A proline in a loop of the target, a 2Fe-2S ferredoxin from Cytophagales, is the landmark of this binding site. The starting nanobody surrounds it with side chains from both its framework and its CDRs, the variable binding loops.

Target sequence: MPTVVIANLQSKSIHCEDKRESLLDILLSATDWMHACGAKGRCTTCKAKILSGMENLTPRTRPEEQYAKLNKLREDERLTCQTIPIGDVTIEVPKETQLPHLTYSK

Starting nanobody: EVQLVESGGGLVQPGGSLTLSCAASGFLSEMNIVAWYRQAPGKKRELVAYIFSGGYAGYMKSVKGRFTISRDNAKNSVYLQMNSLRAEDTAVYYCAAKRYDEDLAYWGQGTLVTVSS

Predicted complex (target, then binder):
Amino acid sequence: MPTVVIANLQSKSIHCEDKRESLLDILLSATDWMHACGAKGRCTTCKAKILSGMENLTPRTRPEEQYAKLNKLREDERLTCQTIPIGDVTIEVPKETQLPHLTYSK
Amino acid sequence: EVQLVESGGGLVQPGGSLTLSCAASGFLSEMNIVAWYRQAPGKKRELVAYIFSGGYAGYMKSVKGRFTISRDNAKNSVYLQMNSLRAEDTAVYYCAAKRYDEDLAYWGQGTLVTVSS
């Protein structure tokens, strides 16, 4: 059962019971996360910086590859709606998508 | 340094429309994100809609399709167009904004919206 840790949200830890949940759905079960296009891979607002465990995420999808070609998705970033964690991962909320009502940490 | 002032609240009948405004005293273009929240009596404040400097806007499920957030840089203001209003939309509505590199957001004092016959 994968554990997702959000480092800059006071190391919030989320234990996943469903192995086929997207990373975005896991995050939304425990916190607010941006997803302006409604989780359809048509924006980058749901992106996360992967600090560790990139190998535990399903491979990049075609939308992610297209955003990478446009320099809108960095090598250490994934669209959370486009990937499923199959093992432990530690992530960070990018500064550009941090929400006003949440307190972020280092 | 930045003050946010909401306006446009009032009494409206179910099915009606209302436009809320959030005017900033500083440069709104410096804000990475501007969001609307609401709080009904006895309930937790909830995120309603957001718009950030990149132009993307997002909405909570309960208001998607009925509410539209927009930004007017010339007027240094953000708007929330509320259509098809329901009694459960009754709340105090707050505007909040946050710069890219700041930990804390700026908050307005709120404007009351009452949806009632």
């Amino acid at each position: 059962m994968p554990t997702v840790v959000i480092a800059n949200l006071q190391s919030k830890s989320i234990h996943c019971e469903d192995k086929r949940e997207s990373l975005l759905d896991i995050l939304l079960s425990a916190t607010d996360w941006m997803h302006a296009c409604g989780a359809k891979g048509r924006c980058t607002t749901c992106k996360a910086k992967i600090l560790s465990g990139m190998e535990n995420l399903t491979p990049r999808t075609r939308p992610e590859e297209q955003y990478a070609k446009l320099n809108k998705l960095r090598e250490d970033e994934r669209l959370t709606c486009q990937t499923i964690p199959i093992g432990d991962v530690t992530i960070e909320v990018p500064k550009e998508t941090q929400l006003p009502h949440l307190t972020y940490s280092k | 340094e930045v003050q946010l002032v909401e306006s446009g609240g009032g009494l409206v009948q179910p099915g009606g429309s209302l436009t809320l405004s959030c005017a900033a005293s500083g440069f709104l273009s410096e804000m990475n994100i501007v969001a609307w929240y609401r709080q009904a009596p006895g309930k937790k404040r909830e995120l309603v809609a957001y718009i950030f400097s990149g132009g993307y806007a997002g909405y909570m499920k309960s208001v998607k399709g009925r509410f539209t957030i927009s930004r007017d840089n010339a007027k240094n203001s953000v708007y929330l167009q509320m259509n098809s209003l329901r009694a459960e939309d009754t709340a105090v509505y707050y505007c909040a904004a946050k710069r890219y590199d700041e930990d804390l957001a700026y908050w307005g004092q709120g404007t009351l919206v009452t949806v009632s016959s």

The structures and binding effects described here may be plausible, but all are computed rather than measured. Numbering is sequential along each chain and follows no antibody scheme.

The proline is target P100, and the site extends to neighbouring loop residues, including M34, H35, A36, T45, K95, E96 and H101. Each round alters the parent sequence, meaning the best design so far, and is compared with it. All substitutions are in the binder.

## Round 1

Q: What does N32->R do in CDR1?

A: It is predicted to diminish binding and is dropped. Binder N32 rests against target E96 and hydrogen bonds to its backbone. Arginine might seem a natural partner for glutamate, but the variant cannot be placed reliably on the target, so its contacts are unknown.

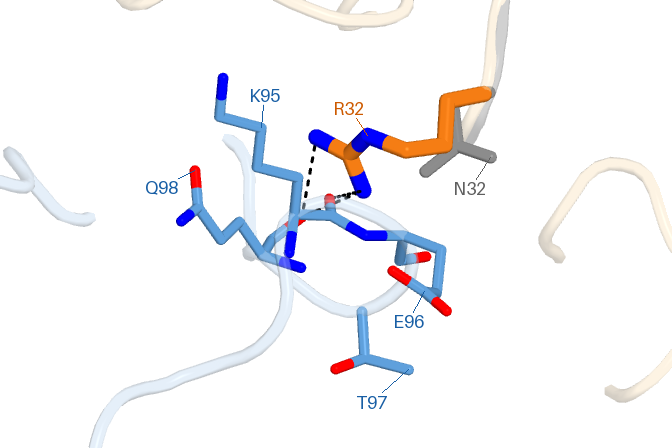
N32->R near target K95, E96, T97 and Q98, with the old side chain gray, the new one orange and target residues blue. Throughout, dashed lines are the polar contacts of just the one model drawn; the text counts only contacts that most of the models share.

## Round 2

Q: How do G54->S and A57->I fare together in CDR2?

A: Predicted affinity is about the same, and the parent sequence stays. Binder position 54 has no lasting contact before or after, and position 57 only grazes target A36 with either side chain. Elsewhere, binder I33 loses its contact with target M34.

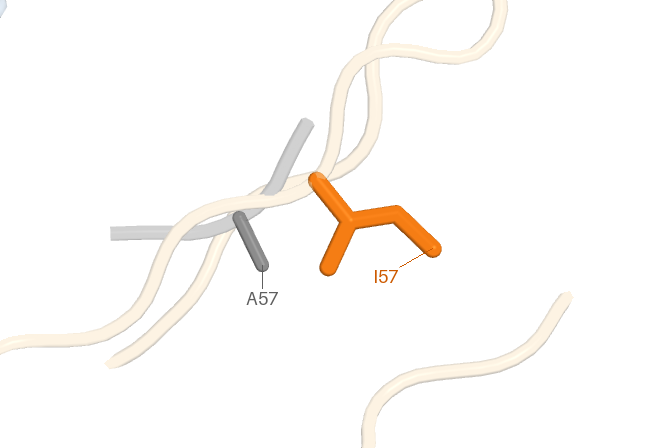
A57->I, with no target residue close enough to be drawn.

## Round 3

Q: What follows from pairing N32->Q in CDR1 with Y100->K in CDR3?

A: Predicted binding hardly changes, so neither is kept. Glutamine, an amide like asparagine, preserves the packing and backbone hydrogen bond with target E96. Binder Y100 lies against target K95 and E96, whereas lysine retains only K95. Binder K98 gains a hydrogen bond to target Q98, and binder D103 a salt bridge to target K106, without a net benefit.

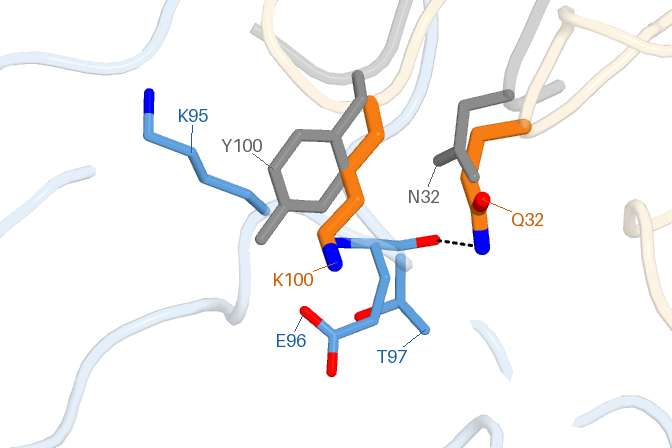
N32->Q and Y100->K beside target K95, E96 and T97.

## Round 4

Q: What is the effect of A96->G with K98->V in CDR3?

A: Predicted affinity decreases sharply, and the pair is discarded. Both original residues press against target P100, and the variant has no dependable binding pose. Shortening them may undo the pocket around the proline, though neither can be blamed individually.

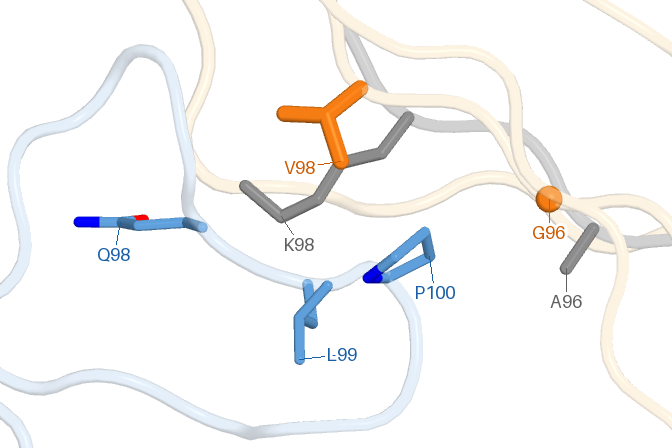
A96->G and K98->V near target Q98, L99 and P100.

## Round 5

Q: Does Y56->W in CDR2 make a difference?

A: Predicted affinity is essentially unchanged, so tyrosine stays. Binder Y56 contacts target A36, C43 and T45, while tryptophan keeps only C43 and T45. A larger ring appears to offer nothing extra here.

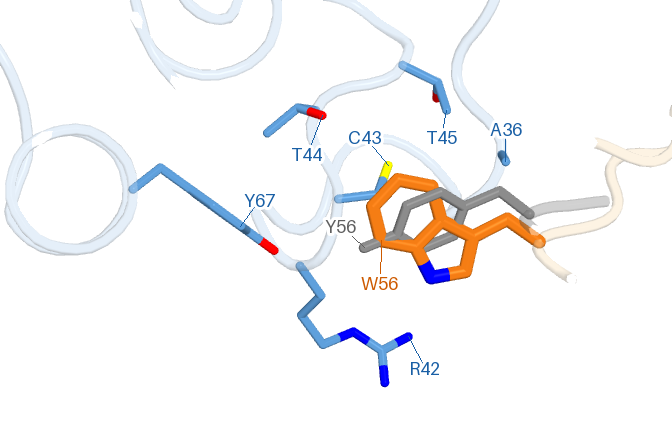
Y56->W among target residues including A36, C43 and T45.

## Round 6

Q: What happens with I33->V in CDR1 and Y100->L in CDR3?

A: The pair is predicted to boost binding, and both enter the parent sequence. Valine keeps isoleucine's contacts with target M34 and P100, and leucine keeps tyrosine's with target K95 and E96. Smaller nonpolar side chains may fit these surfaces more easily, but the contacts do not explain the gain or show which substitution supplies it.

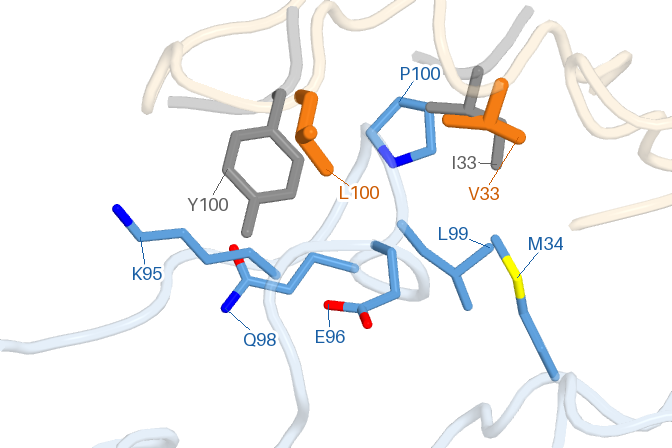
I33->V and Y100->L with target residues including M34, K95, E96 and P100.

## Round 7

Q: How does the design respond to Y56->V in CDR2?

A: Predicted affinity increases, and V56 is carried forward. In the parent sequence, the tyrosine lies against target C43 and T45, whereas valine merely brushes A36 and T45. Since tryptophan performs much like tyrosine, a bulky ring here may cost more to accommodate than its contacts repay.

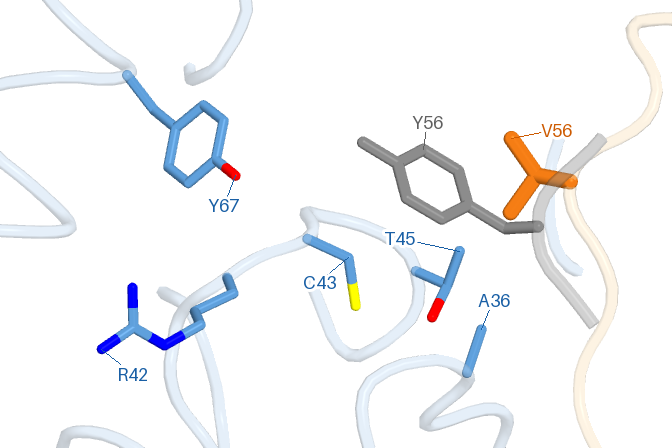
Y56->V near target A36, R42, C43, T45 and Y67.

## Round 8

Q: What does A57->I in CDR2 do on its own?

A: It is predicted to diminish binding, so alanine remains. Either residue only skims target A36. Contact with target T45 passes from binder F52 to V56, suggesting a shift in the loop, though this does not clearly explain the loss. The neutral result in round 2 involves G54->S and a different parent sequence, so context may matter.

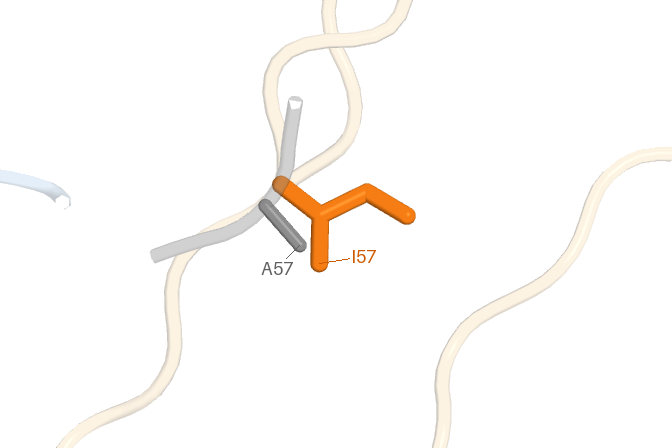
A57->I, with no target residue near enough to appear.

## Round 9

Q: What comes of Y50->F in CDR2?

A: Predicted affinity decreases greatly, and tyrosine is retained. In the parent sequence, binder Y50 sits against target M34 and A36 and hydrogen bonds to the backbone of H35 and A36. Phenylalanine preserves the packing but lacks the hydroxyl, and the missing bonds are the likely cause. Binder L47 also loses contact with target L99.

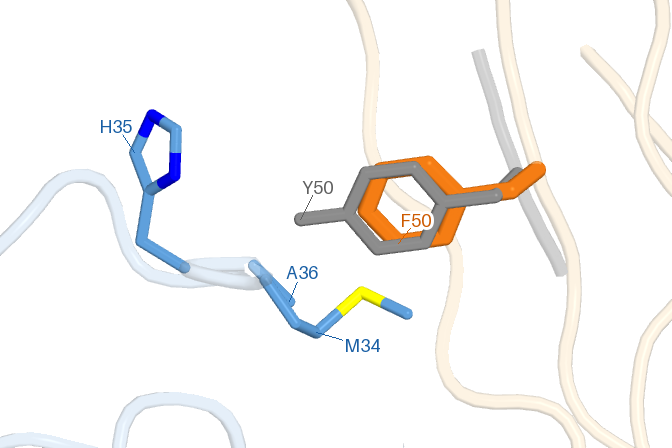
Y50->F beside target M34, H35 and A36.

## Round 10

Q: How does Y50->S fare at the same position?

A: Serine is predicted to diminish binding and is not kept. It has a hydroxyl but is probably too short to reach the backbone that tyrosine bonds to, and it only grazes target M34 and L99. Binder F52 meanwhile trades target T45 for E96 and L99.

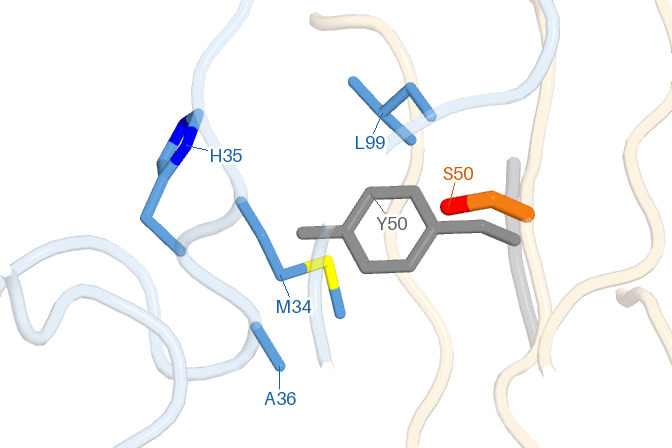
Y50->S beside target M34, H35, A36 and L99.

## Round 11

Q: What results from A96->V with K98->I in CDR3?

A: A large decrease in predicted affinity rules the pair out. Binder A96 and K98 both touch target P100, but the variant yields no trustworthy pose. Side chains that branch close to the backbone may fit poorly around the proline, although the two effects cannot be separated.

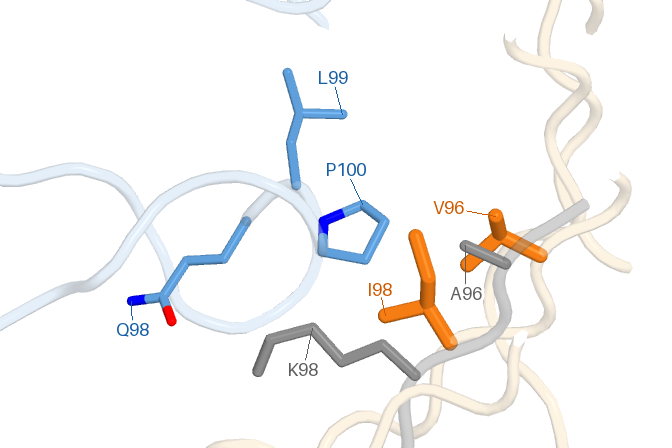
A96->V and K98->I near target Q98, L99 and P100.

## Round 12

Q: What is the effect of N32->K in CDR1?

A: It is predicted to diminish binding severely, so asparagine stays. Lysine rests against target E96 but loses asparagine's hydrogen bond to that residue's backbone. Taken with the arginine and glutamine variants, this suggests that an amide bonding to the backbone suits the position better than a long, positively charged side chain.

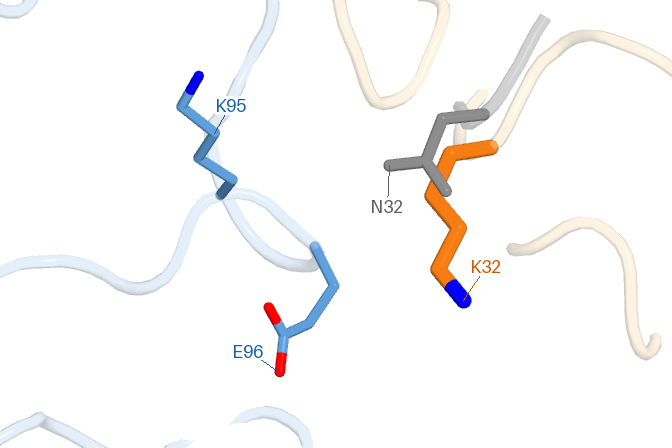
N32->K next to target K95 and E96.

## Round 13

Q: What does Y50->V do in CDR2?

A: Predicted affinity decreases, leaving the parent sequence unchanged. Valine still meets target M34, but it loses the packing with A36 and has no polar group to bond to the backbone of H35 and A36. Binder F52 also parts from target T45, and binder K98 from target P100.

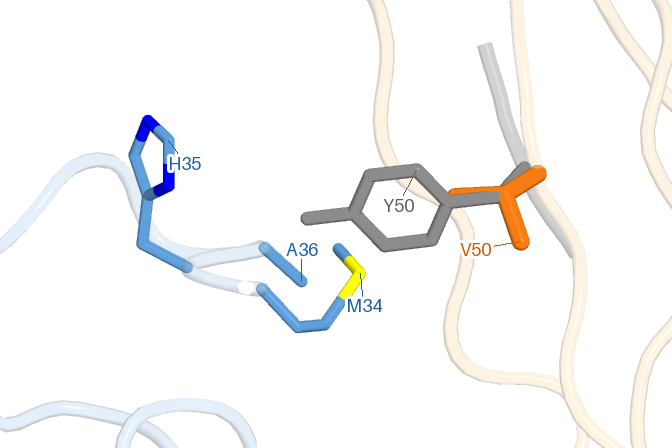
Y50->V near target M34, H35 and A36.

## Round 14

Q: How do G58->L in CDR2 and D103->Y in CDR3 perform together?

A: They are predicted to diminish binding greatly, and neither is kept. Leucine presses on target A36, which glycine only brushes. Tyrosine lies against target K106 and bonds to its backbone, where aspartate has no stable contact.

However, binder Y50 loses its bond to the target H35 backbone, and binder L47 and F52 lose target L99 and T45, respectively. The added bulk may displace contacts worth more than those it creates.

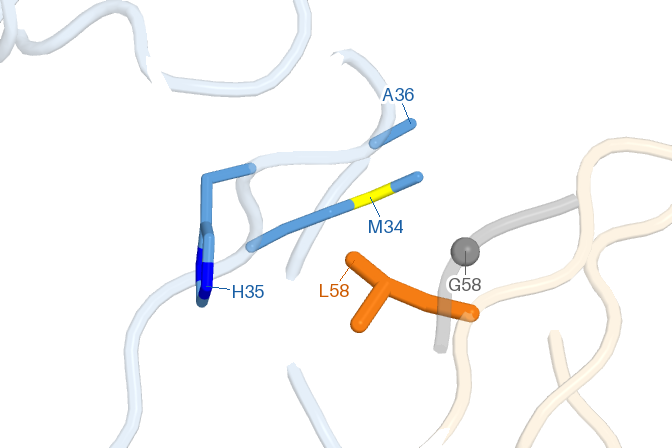
G58->L beside target M34, H35 and A36.

## Round 15

Q: What follows from F52->I in CDR2?

A: Isoleucine is predicted to boost binding and joins the parent sequence. Phenylalanine contacts target M34, T45 and T97, while isoleucine keeps only M34. A compact aliphatic side chain may fit the flexible methionine better, though the contacts alone do not account for the gain.

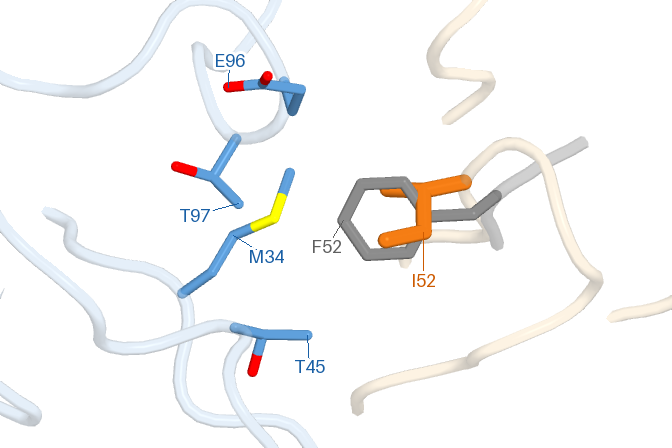
F52->I among target M34, T45, E96 and T97.

## Round 16

Q: How does the design respond to Y50->T in CDR2?

A: Predicted affinity decreases steeply, so tyrosine stays. Threonine keeps contact with target M34 but loses L99 and the backbone bonds to H35 and A36, probably because its hydroxyl cannot reach. Binder A35 also loses target P100. New packing of binder N32 against target E96, and of binder V56 against target T45, does not compensate.

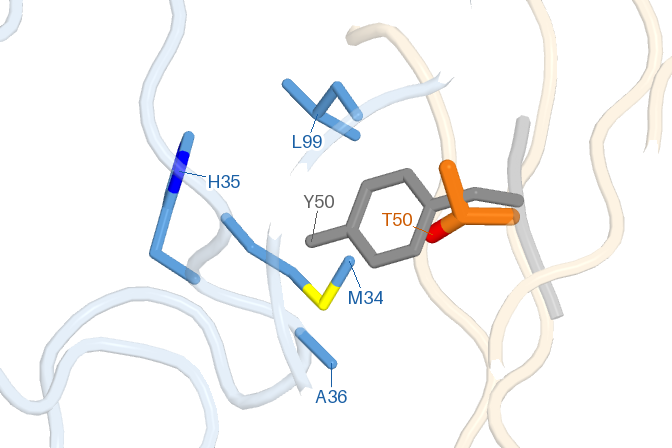
Y50->T near target M34, H35, A36 and L99.

## What the target wants

The best design comes from round 15 and carries I33->V, F52->I, Y56->V and Y100->L. Its predicted binding is far better than that of the starting nanobody, and its interface is modelled with moderate confidence.

Final nanobody: EVQLVESGGGLVQPGGSLTLSCAASGFLSEMNVVAWYRQAPGKKRELVAYIISGGVAGYMKSVKGRFTISRDNAKNSVYLQMNSLRAEDTAVYYCAAKRLDEDLAYWGQGTLVTVSS

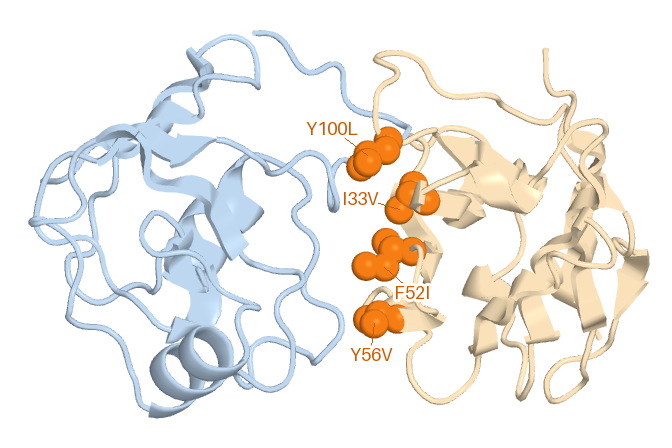
The whole final complex, with the target pale blue, the binder pale orange and side chains that differ from the start as orange spheres.

The predictions favor a snug pocket around target P100, formed by binder V33, A35, Y37, A96, K98, A105 and W107. Binder Y37 and W107 also contact target H101, with Y37 hydrogen bonding to it, while binder K98 bonds to target Q98 and binder L47 meets target L99. Much of this pocket is untested, but both joint replacements of A96 and K98 carry large predicted costs.

They also favor hydrogen bonds to the target's loop backbone. Binder position 50 calls for tyrosine, whose ring lies against target M34 while its hydroxyl reaches H35 and A36. Phenylalanine, serine, valine and threonine all lose those bonds and lower predicted affinity. At binder position 32, an amide that bonds to the backbone of target E96 is preferred over lysine or arginine.

Around these anchors, the predictions favor modest aliphatic side chains on the binder: isoleucine at 52, valine at 56 and, tested only as a pair, valine at 33 and leucine at 100. They argue against isoleucine at 57 alongside V56, and against bulky additions that gain new contacts at the expense of the existing backbone hydrogen bonds.